The site chosen on this STAS domain-containing protein posed a problem of mixed chemistry. Its strands and adjoining loops placed acidic side chains and lysines among threonines and isoleucines, so a binder had to cover nonpolar surface without burying charges unpaired. The binder was a nanobody (VHH), and both chains are numbered sequentially rather than by an antibody scheme.

Target sequence: MTTDPGFHYEIEKTQDDIKGRITTVTCHGRLTSEKASKFKEAIKPIIADGGKIIVDFADVSYLDSSGLGALVGVKVSALHKGLCTLDLINISDRIKDLLRLANLTKLFSS

Starting nanobody: EVQLVESGGGLVQAGGSLRLSCAASGSTLGILILRWYRQAPGKQRELVASIFPSGRTYYVDSVKGRFTISRDNAENTLYLQMNSLKPEDTAVYYCWDLRYLEGLEQYWGQGTQVTVSS

In silico complex, binder last:
Amino acid sequence: MTTDPGFHYEIEKTQDDIKGRITTVTCHGRLTSEKASKFKEAIKPIIADGGKIIVDFADVSYLDSSGLGALVGVKVSALHKGLCTLDLINISDRIKDLLRLANLTKLFSS
Amino acid sequence: EVQLVESGGGLVQAGGSLRLSCAASGSTLGILILRWYRQAPGKQRELVASIFPSGRTYYVDSVKGRFTISRDNAENTLYLQMNSLKPEDTAVYYCWDLRYLEGLEQYWGQGTQVTVSS
Repeated sequence: MTTDPGFHYEIEKTQDDIKGRITTVTCHGRLTSEKASKFKEAIKPIIADGGKIIVDFADVSYLDSSGLGALVGVKVSALHKGLCTLDLINISDRIKDLLRLANLTKLFSS
Repeated sequence: EVQLVESGGGLVQAGGSLRLSCAASGSTLGILILRWYRQAPGKQRELVASIFPSGRTYYVDSVKGRFTISRDNAENTLYLQMNSLKPEDTAVYYCWDLRYLEGLEQYWGQGTQVTVSS
């Protein structure tokens, strides 16, 4: 049994008079295959509600290919939904490099 | 123009306490996430503590139990109470304010030096 708590997140919802709903998803740890699908399932209903979604990676040290796929998936779903934006912020230099190598920097540009 | 100004830093002996303040001018403090970061000489800036819109807080393990982040809306000020200070806590401390204005914007203070002597 590992002592690594793994990936986890907290969701905070705020209502702005002009901007509407703003949902902040604050993430911690390492986004890997066992957690990637849970992350997608957490974001899915937030996308369905619409509005502005901020995914904060300030405390995320690592992601693998499944984690990257999950990030792409939720971003694409938000774009497809319409009237929904998803911003990924506070990405480590390592994760920025992964996005660049995968040719995904523009997808997360905002 | 939004400005964040930290204060309360200084030289303190190990085991001592300091209270850092971050006063906002040009606007009220943001309603999303507020944070303290720190940067020791030769090291990357690291997260120290966060306070969320609900009032929930988060602390990195190295400061948990010793530091407390809080905000006072009447004073338009973010605080970091630092107790049981260690030499390892020596750093420049920065406040950080996330806002949604024209777009998503992050504001940084200029920093306040904390030096903990053994």

Every structure and outcome here was predicted by a computer model of the interface, and none was measured. Each step mutated the parent sequence, meaning the best design up to that point, and was compared with it.

At the outset, the nanobody's CDR2 lay against the target's Glu10, Glu12, Thr26, His28 and Asp59. CDR1 reached the target's Thr14, Ile22, Thr24 and Asp56, while CDR3 covered the target's Ile54 and Ile89 and their neighbours.

Step 1 combined L32T in CDR1 with Y100R in CDR3. Leu32 had rested on the target's Thr14 and Ile22, while Tyr100 lay against the target's Lys19, Ile22, Lys52 and Ile54 and hydrogen-bonded to its Asp87. The variant ranked far lower, and the model could not place it reliably. Both mutations made the cover over the target's Ile22 more polar, and the arginine may also have been repelled by the lysines.

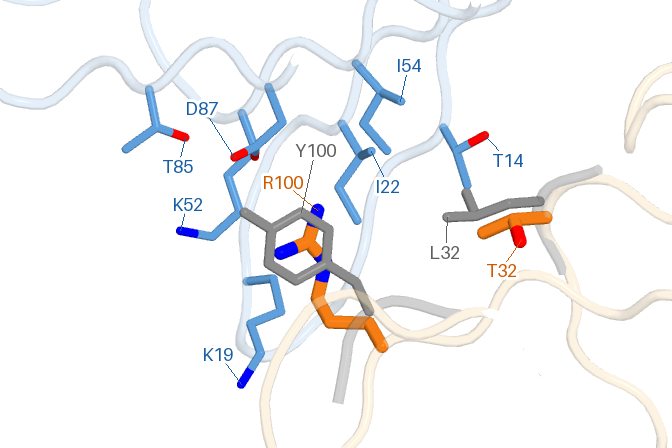
Y100R and L32T, overlaid on the parent's pose near target Thr14, Lys19, Ile22, Lys52 and Ile54, with old side chains gray, new ones orange and target residues blue. The close-ups each come from a single predicted structure, whose polar contacts are dashed; only those that persist from model to model count as bonds in the text.

Step 2 introduced P53A in CDR2 and L101E in CDR3. Pro53 had packed against the target's Glu12, and the backbone of Leu101 had hydrogen-bonded to the target's Lys19. This design scored above the start and became the parent sequence. Ala53 only grazed the target's Glu12 and Thr14, Glu101 made only faint contact with its Lys19, and Tyr100 lost its hydrogen bond. These contacts did not explain the gain, although a freer CDR2 backbone or a negative charge near the lysine might have contributed.

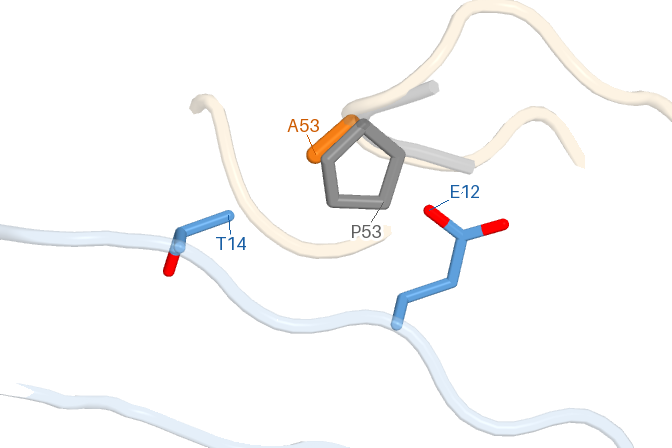
P53A beside the target's Glu12 and Thr14.

Step 3 paired L34T in CDR1 with F52L in CDR2. Leu34 had no consistent contact with the target, whereas Phe52 sat on the target's Glu12 and Thr26. By the model, the variant was much less likely to bind, and its position was uncertain. Residue 34 usually points into a nanobody's core, so threonine may have unsettled CDR1, but the pair could not assign the loss to either mutation.

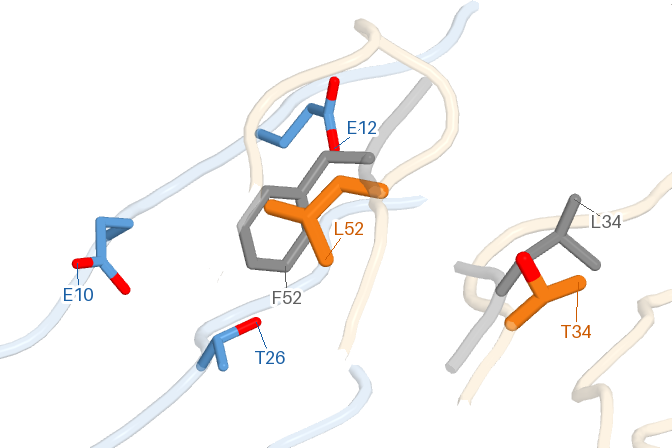
F52L and L34T, with the target's Glu10, Glu12 and Thr26.

In step 4, Y100D replaced the ring lying on the target's Lys19, Ile22 and Lys52, and E101L restored leucine where glutamate had brushed that Lys19. The pair was predicted to weaken binding. Asp100 formed salt bridges with both lysines but no longer covered the target's Ile22, and Leu101 regained its backbone hydrogen bond. Charge pairing on an exposed surface may have been poor compensation for the ring, though the reversion could also have mattered.

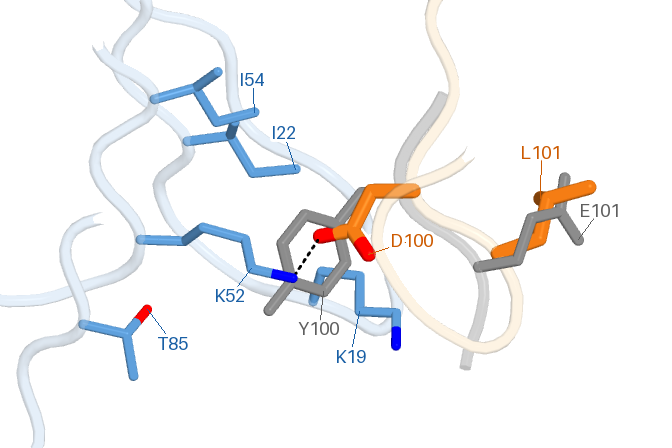
Y100D and E101L near the target's Lys19, Ile22 and Lys52.

Step 5 tested F52Q and L104D. Phe52 had covered the target's Glu12 and Thr26, and Leu104 in CDR3 had packed against the target's Ile54 and Asp87. The design ranked lower. Gln52 stayed against Glu12 and hydrogen-bonded to Thr26, but Asp104 put a negative charge close to Asp87, and the binder's Tyr58 lost a hydrogen bond to the target's His28. Repulsion and lost nonpolar packing at position 104 offered a plausible explanation.

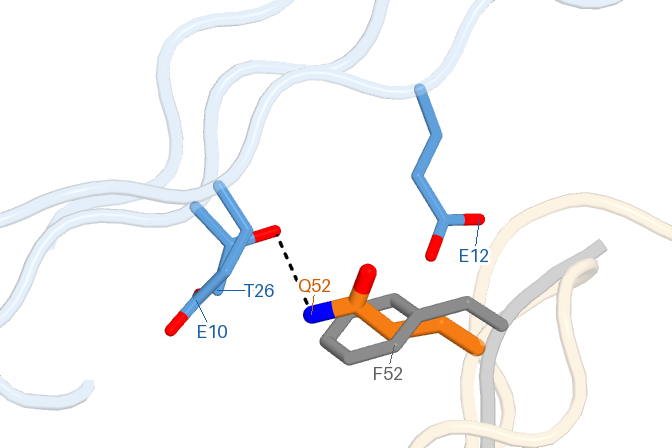
F52Q with the target's Glu10, Glu12 and Thr26.

Step 6 combined I31V in CDR1 with F52L. In this parent, Ile31 had no lasting target contact, and Phe52 still rested on the target's Glu12 and Thr26. The mutations were predicted to strengthen binding, and both were carried forward. Val31 just reached the target's Thr14, while Leu52 kept the ring's contacts and added the target's Glu10. Ala53 gained a backbone hydrogen bond to the target's Glu12, although Arg56 lost its salt bridge there and Tyr58 its bond to the target's His28. The smaller leucine may have let CDR2 settle better, which also made L34T the likelier cause of the loss in step 3.

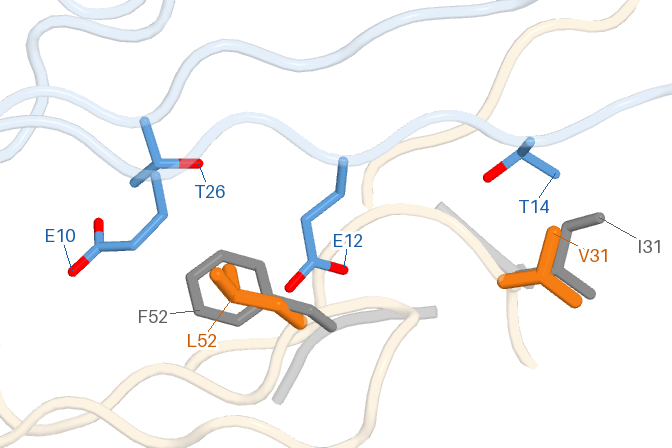
F52L and I31V near the target's Glu10, Glu12, Thr14 and Thr26.

Step 7 made L52F and R99K. Leu52 had spanned the target's Glu10, Glu12 and Thr26, while Arg99 in CDR3 had no regular partner on the target. The variant scored far below the parent sequence. Phe52 missed Glu10 and Ala53 lost its backbone hydrogen bond, although Leu98 gained contact with the target's Ile54. Since Lys99 kept its charge and stayed clear of the target, the returning ring was the more likely cause.

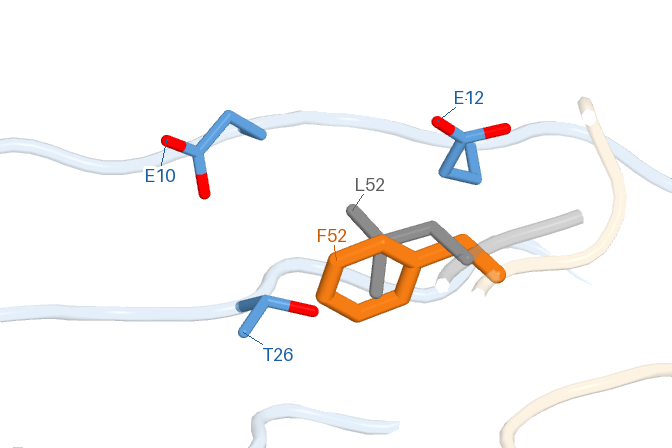
L52F beside the target's Glu10, Glu12 and Thr26.

Step 8 introduced R35Y in CDR1 and Y58T in CDR2. Arg35 had formed a salt bridge with the target's Asp56, and Tyr58 had packed on the target's His28 and Asp59, hydrogen-bonding to the latter. Predicted binding weakened sharply, and no dependable complex emerged. Tyrosine could not supply the positive charge, and threonine was probably too short to replace the ring; either loss might have sufficed.

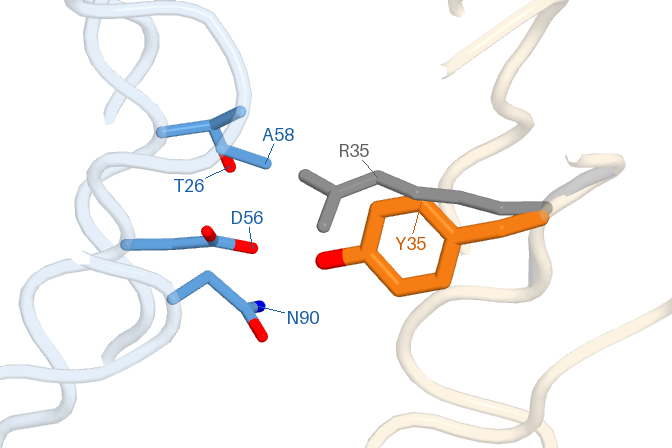
R35Y, overlaid on the parent's pose, near the target's Thr26, Asp56 and Asn90.

Step 9 returned to the starting residues with L52F and A53P. Leu52 had touched the target's Glu10, Glu12 and Thr26, and the backbone of Ala53 had bonded to that Glu12. The design ranked much lower. Phe52 again missed Glu10, and Pro53, which has no backbone NH to donate, merely packed against Glu12. Arg56 recovered its salt bridge and Leu98 met the target's Ile54, but framework Leu47 left the target's Asp59. The bulkier, stiffer CDR2 seemed to fit less well.

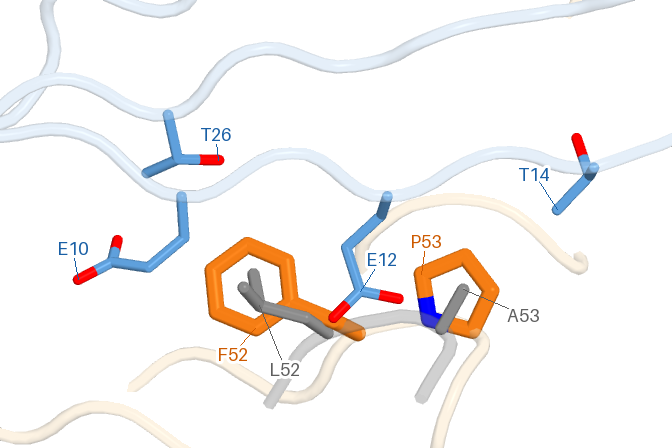
L52F and A53P with the target's Glu10, Glu12, Thr14 and Thr26.

In step 10, R35I replaced the binder's salt-bridge partner for the target's Asp56, and R56K changed the CDR2 arginine lying on the target's Glu10. The model judged the variant far less likely to bind and gave it no trustworthy placement. Lysine preserved a positive charge, whereas isoleucine could not pair with the aspartate. Together with step 8, this suggested a need for Arg35, though it was never mutated alone.

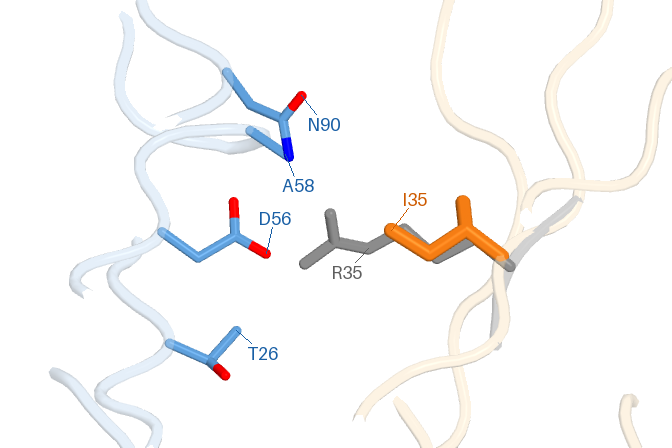
R35I, overlaid on the parent's pose, near the target's Thr26, Asp56 and Asn90.

Step 11 applied Y58S and Y100G. Tyr58 had engaged the target's His28 and Asp59, and Tyr100 the target's Lys19, Ile22 and Lys52. The result scored well below the parent sequence, by a wide margin, and its orientation was unresolved. Removing both rings probably stripped packing from opposite ends of the interface, and glycine may also have loosened CDR3.

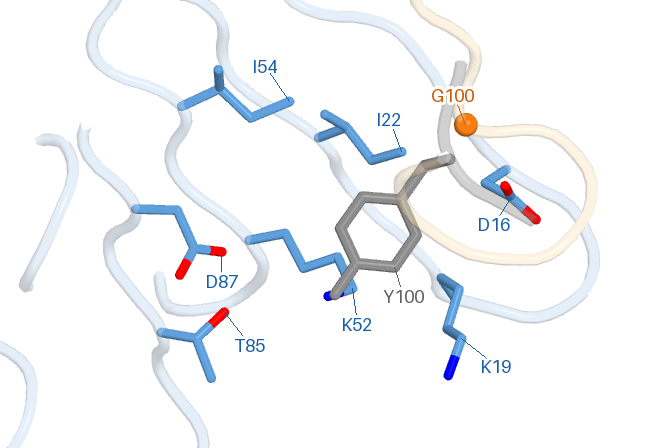
Y100G near the target's Lys19, Ile22, Lys52 and Ile54.

Step 12 paired I33L in CDR1 with R99Q. Ile33 had packed on the target's Thr24, and Arg99 had no sustained target contact. By the model, this design was more likely to bind, and it became the parent sequence. Leu33 lay on the target's Thr26, while Gln99 remained out of contact. Leu98 gained packing on the target's Ile54 and Gln106 a hydrogen bond to its Asn90, although Ala53 lost its backbone bond. Moving the side-chain branch outward at position 33, or removing a CDR3 charge, may have improved the seating.

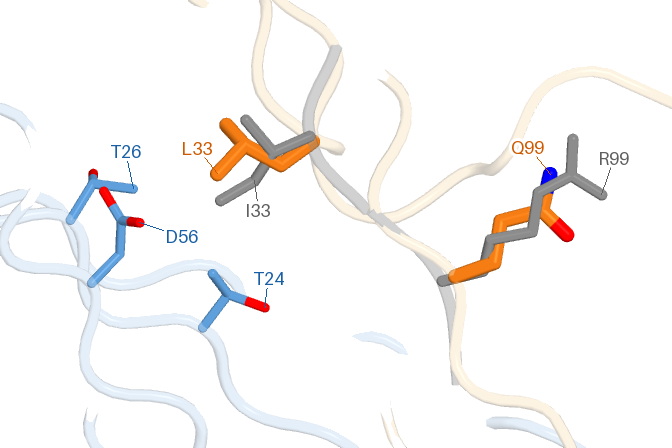
I33L and R99Q, with the target's Thr24, Thr26 and Asp56.

Step 13 made L33I and L52F, replacing the leucines that lay on the target's Thr26 and on its Glu10 and Glu12, respectively. The pair was predicted to weaken binding greatly. Ile33 moved back to the target's Thr24, and Phe52 covered Glu12 and Thr26. In CDR3, Tyr100 regained its hydrogen bond to the target's Asp87, but Leu104 left the target's Ile89 and Gln106 its Asn90. The mutations thus appeared to shift contacts well beyond their own loops.

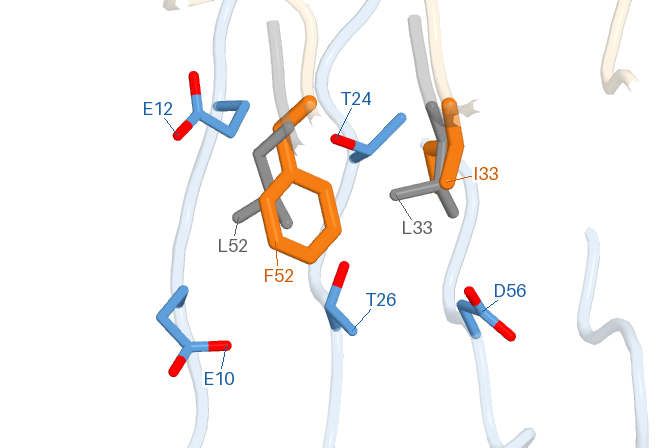
L52F and L33I near the target's Glu10, Glu12, Thr24 and Thr26.

Step 14 tested A53V and R56I. Ala53 had only skimmed the target's Glu12 and Thr14, while Arg56 packed on the target's Glu10 and, in this parent, formed a salt bridge with Glu12. The variant ranked far lower and could not be positioned with confidence. Isoleucine removed a positive charge from an acidic patch, and branched valine may have crowded the CDR2 turn.

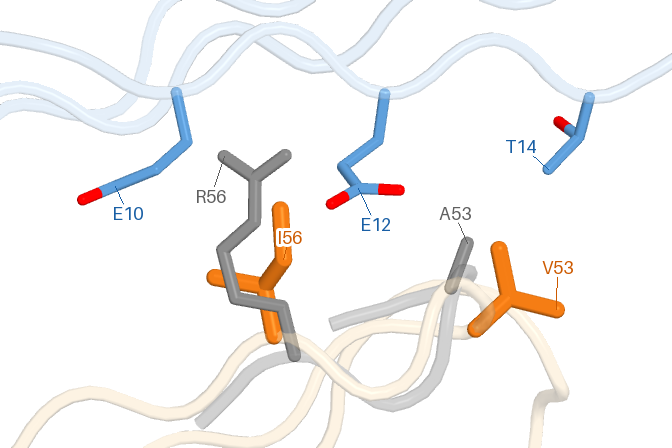
R56I and A53V, overlaid on the parent's pose, near the target's Glu10, Glu12 and Thr14.

Step 15 combined V31R with L33I. Val31 had made slight contact with the target's Thr14, and Leu33 had rested on its Thr26. The design scored below the parent sequence. Arg31 still only grazed Thr14, and Ile33 packed on the target's Thr24 and Asp56. Leu32 and Leu52 gained contact with the target's Thr24 and Thr26, respectively, so lost packing was no clear explanation. The drop was smaller than in step 13, consistent with an added cost from Phe52 there.

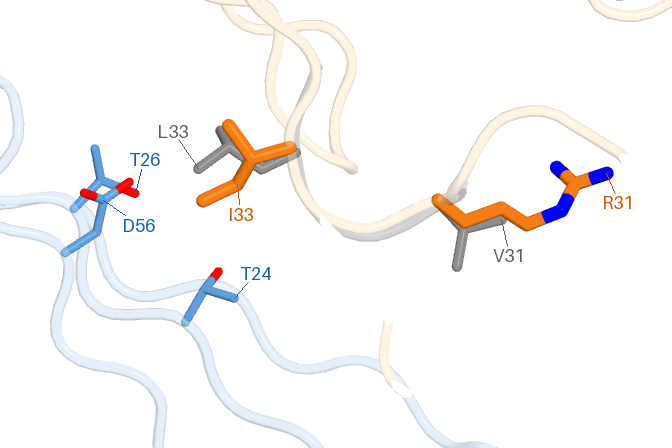
L33I and V31R, with the target's Thr24, Thr26 and Asp56.

Step 16 introduced S54A in CDR2 and Q106Y in CDR3. Ser54 had hydrogen-bonded to the target's Glu12 through both backbone and side chain, and Gln106 to the target's Asn90. Binding was much less likely, by the model, which settled on no reliable arrangement. Alanine lacked the hydroxyl that helped hold the glutamate, and tyrosine may have been too bulky to replace the amide.

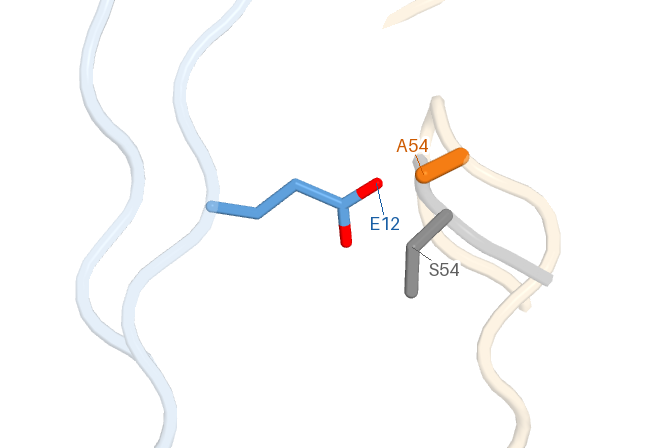
S54A beside the target's Glu12.

Step 17 made V31I and L52F, undoing step 6 in the newer parent. Val31 had brushed the target's Thr14, and Leu52 had lain on its Glu10 and Glu12. The variant ranked much lower. Ile31 made no stable contact, and Phe52 returned to the target's Glu12 and Thr26. Tyr58 and Tyr100 gained hydrogen bonds to the target's His28 and Asp87, but Leu33 left the target's Thr26, Tyr58 stopped packing on its Asp59, and Gln106 lost its bond to Asn90. The ring may have displaced Leu33 from the threonine.

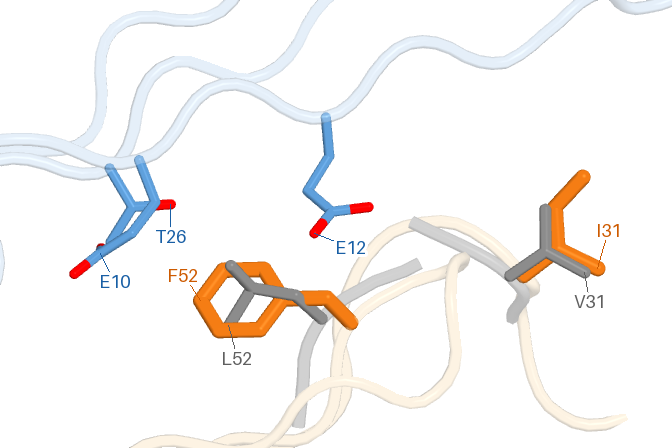
L52F and V31I, with the target's Glu10, Glu12 and Thr26.

Step 18 paired S54T with Y58R. Ser54 had hydrogen-bonded to the target's Glu12, and Tyr58 had covered the target's His28 and Asp59 while bonding to the aspartate. The design scored far below the parent sequence, with no credible binding geometry. Threonine kept a hydroxyl but added a methyl group that may have crowded the turn. Arginine offered a complementary charge but perhaps could not reproduce the ring's packing.

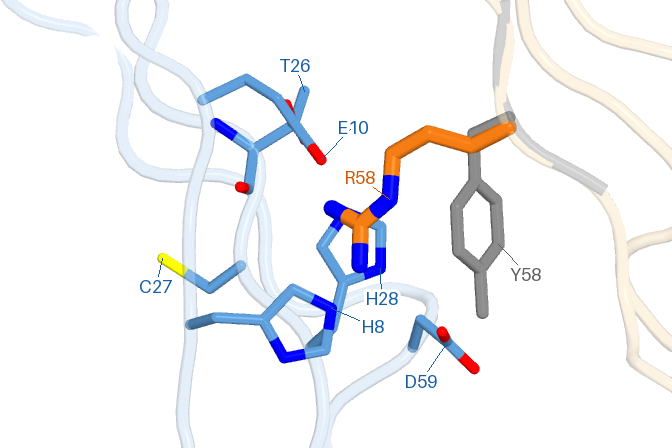
Y58R, overlaid on the parent's pose, near the target's Glu10, Thr26, His28 and Asp59.

The best design was therefore that of step 12, carrying I31V, I33L, F52L, P53A, R99Q and L101E. It ranked far higher than the start, and its predicted interface was confident.

Final nanobody: EVQLVESGGGLVQAGGSLRLSCAASGSTLGVLLLRWYRQAPGKQRELVASILASGRTYYVDSVKGRFTISRDNAENTLYLQMNSLKPEDTAVYYCWDLQYEEGLEQYWGQGTQVTVSS

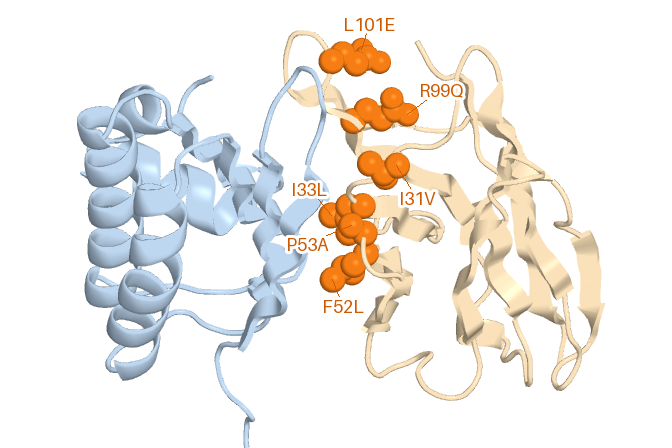
The whole final complex, with the target pale blue, the binder pale orange and side chains that differ from the start as orange spheres.

The predictions favored a binder that met the target's acids with positive charges and hydrogen-bond donors. Arg35 paired with the target's Asp56, Arg56 and the small hydroxyl of Ser54 served its Glu10 and Glu12 patch, and Gln106 bonded to its Asn90. Tyrosine was preferred at binder position 58, over the target's His28 and Asp59, and at position 100, over its Ile22, Ile54 and nearby lysines. Leucines supplied much of the remaining packing: binder positions 32 on the target's Thr14 and Ile22, 33 on Thr26, 47 on Asp59, 52 on Glu10 and Glu12, and 98 and 104 on Ile54 and Ile89.

Because mutations came in pairs, these preferences remained inferences. The most repeated was for leucine over phenylalanine at binder position 52, since every return of the ring accompanied a large predicted loss. The predictions also favored keeping binder position 53 small and position 34 hydrophobic. They argued against removing Arg35, replacing either tyrosine with a small or charged residue, placing an acid beside the target's Asp87, or trading nonpolar packing for an extra polar contact.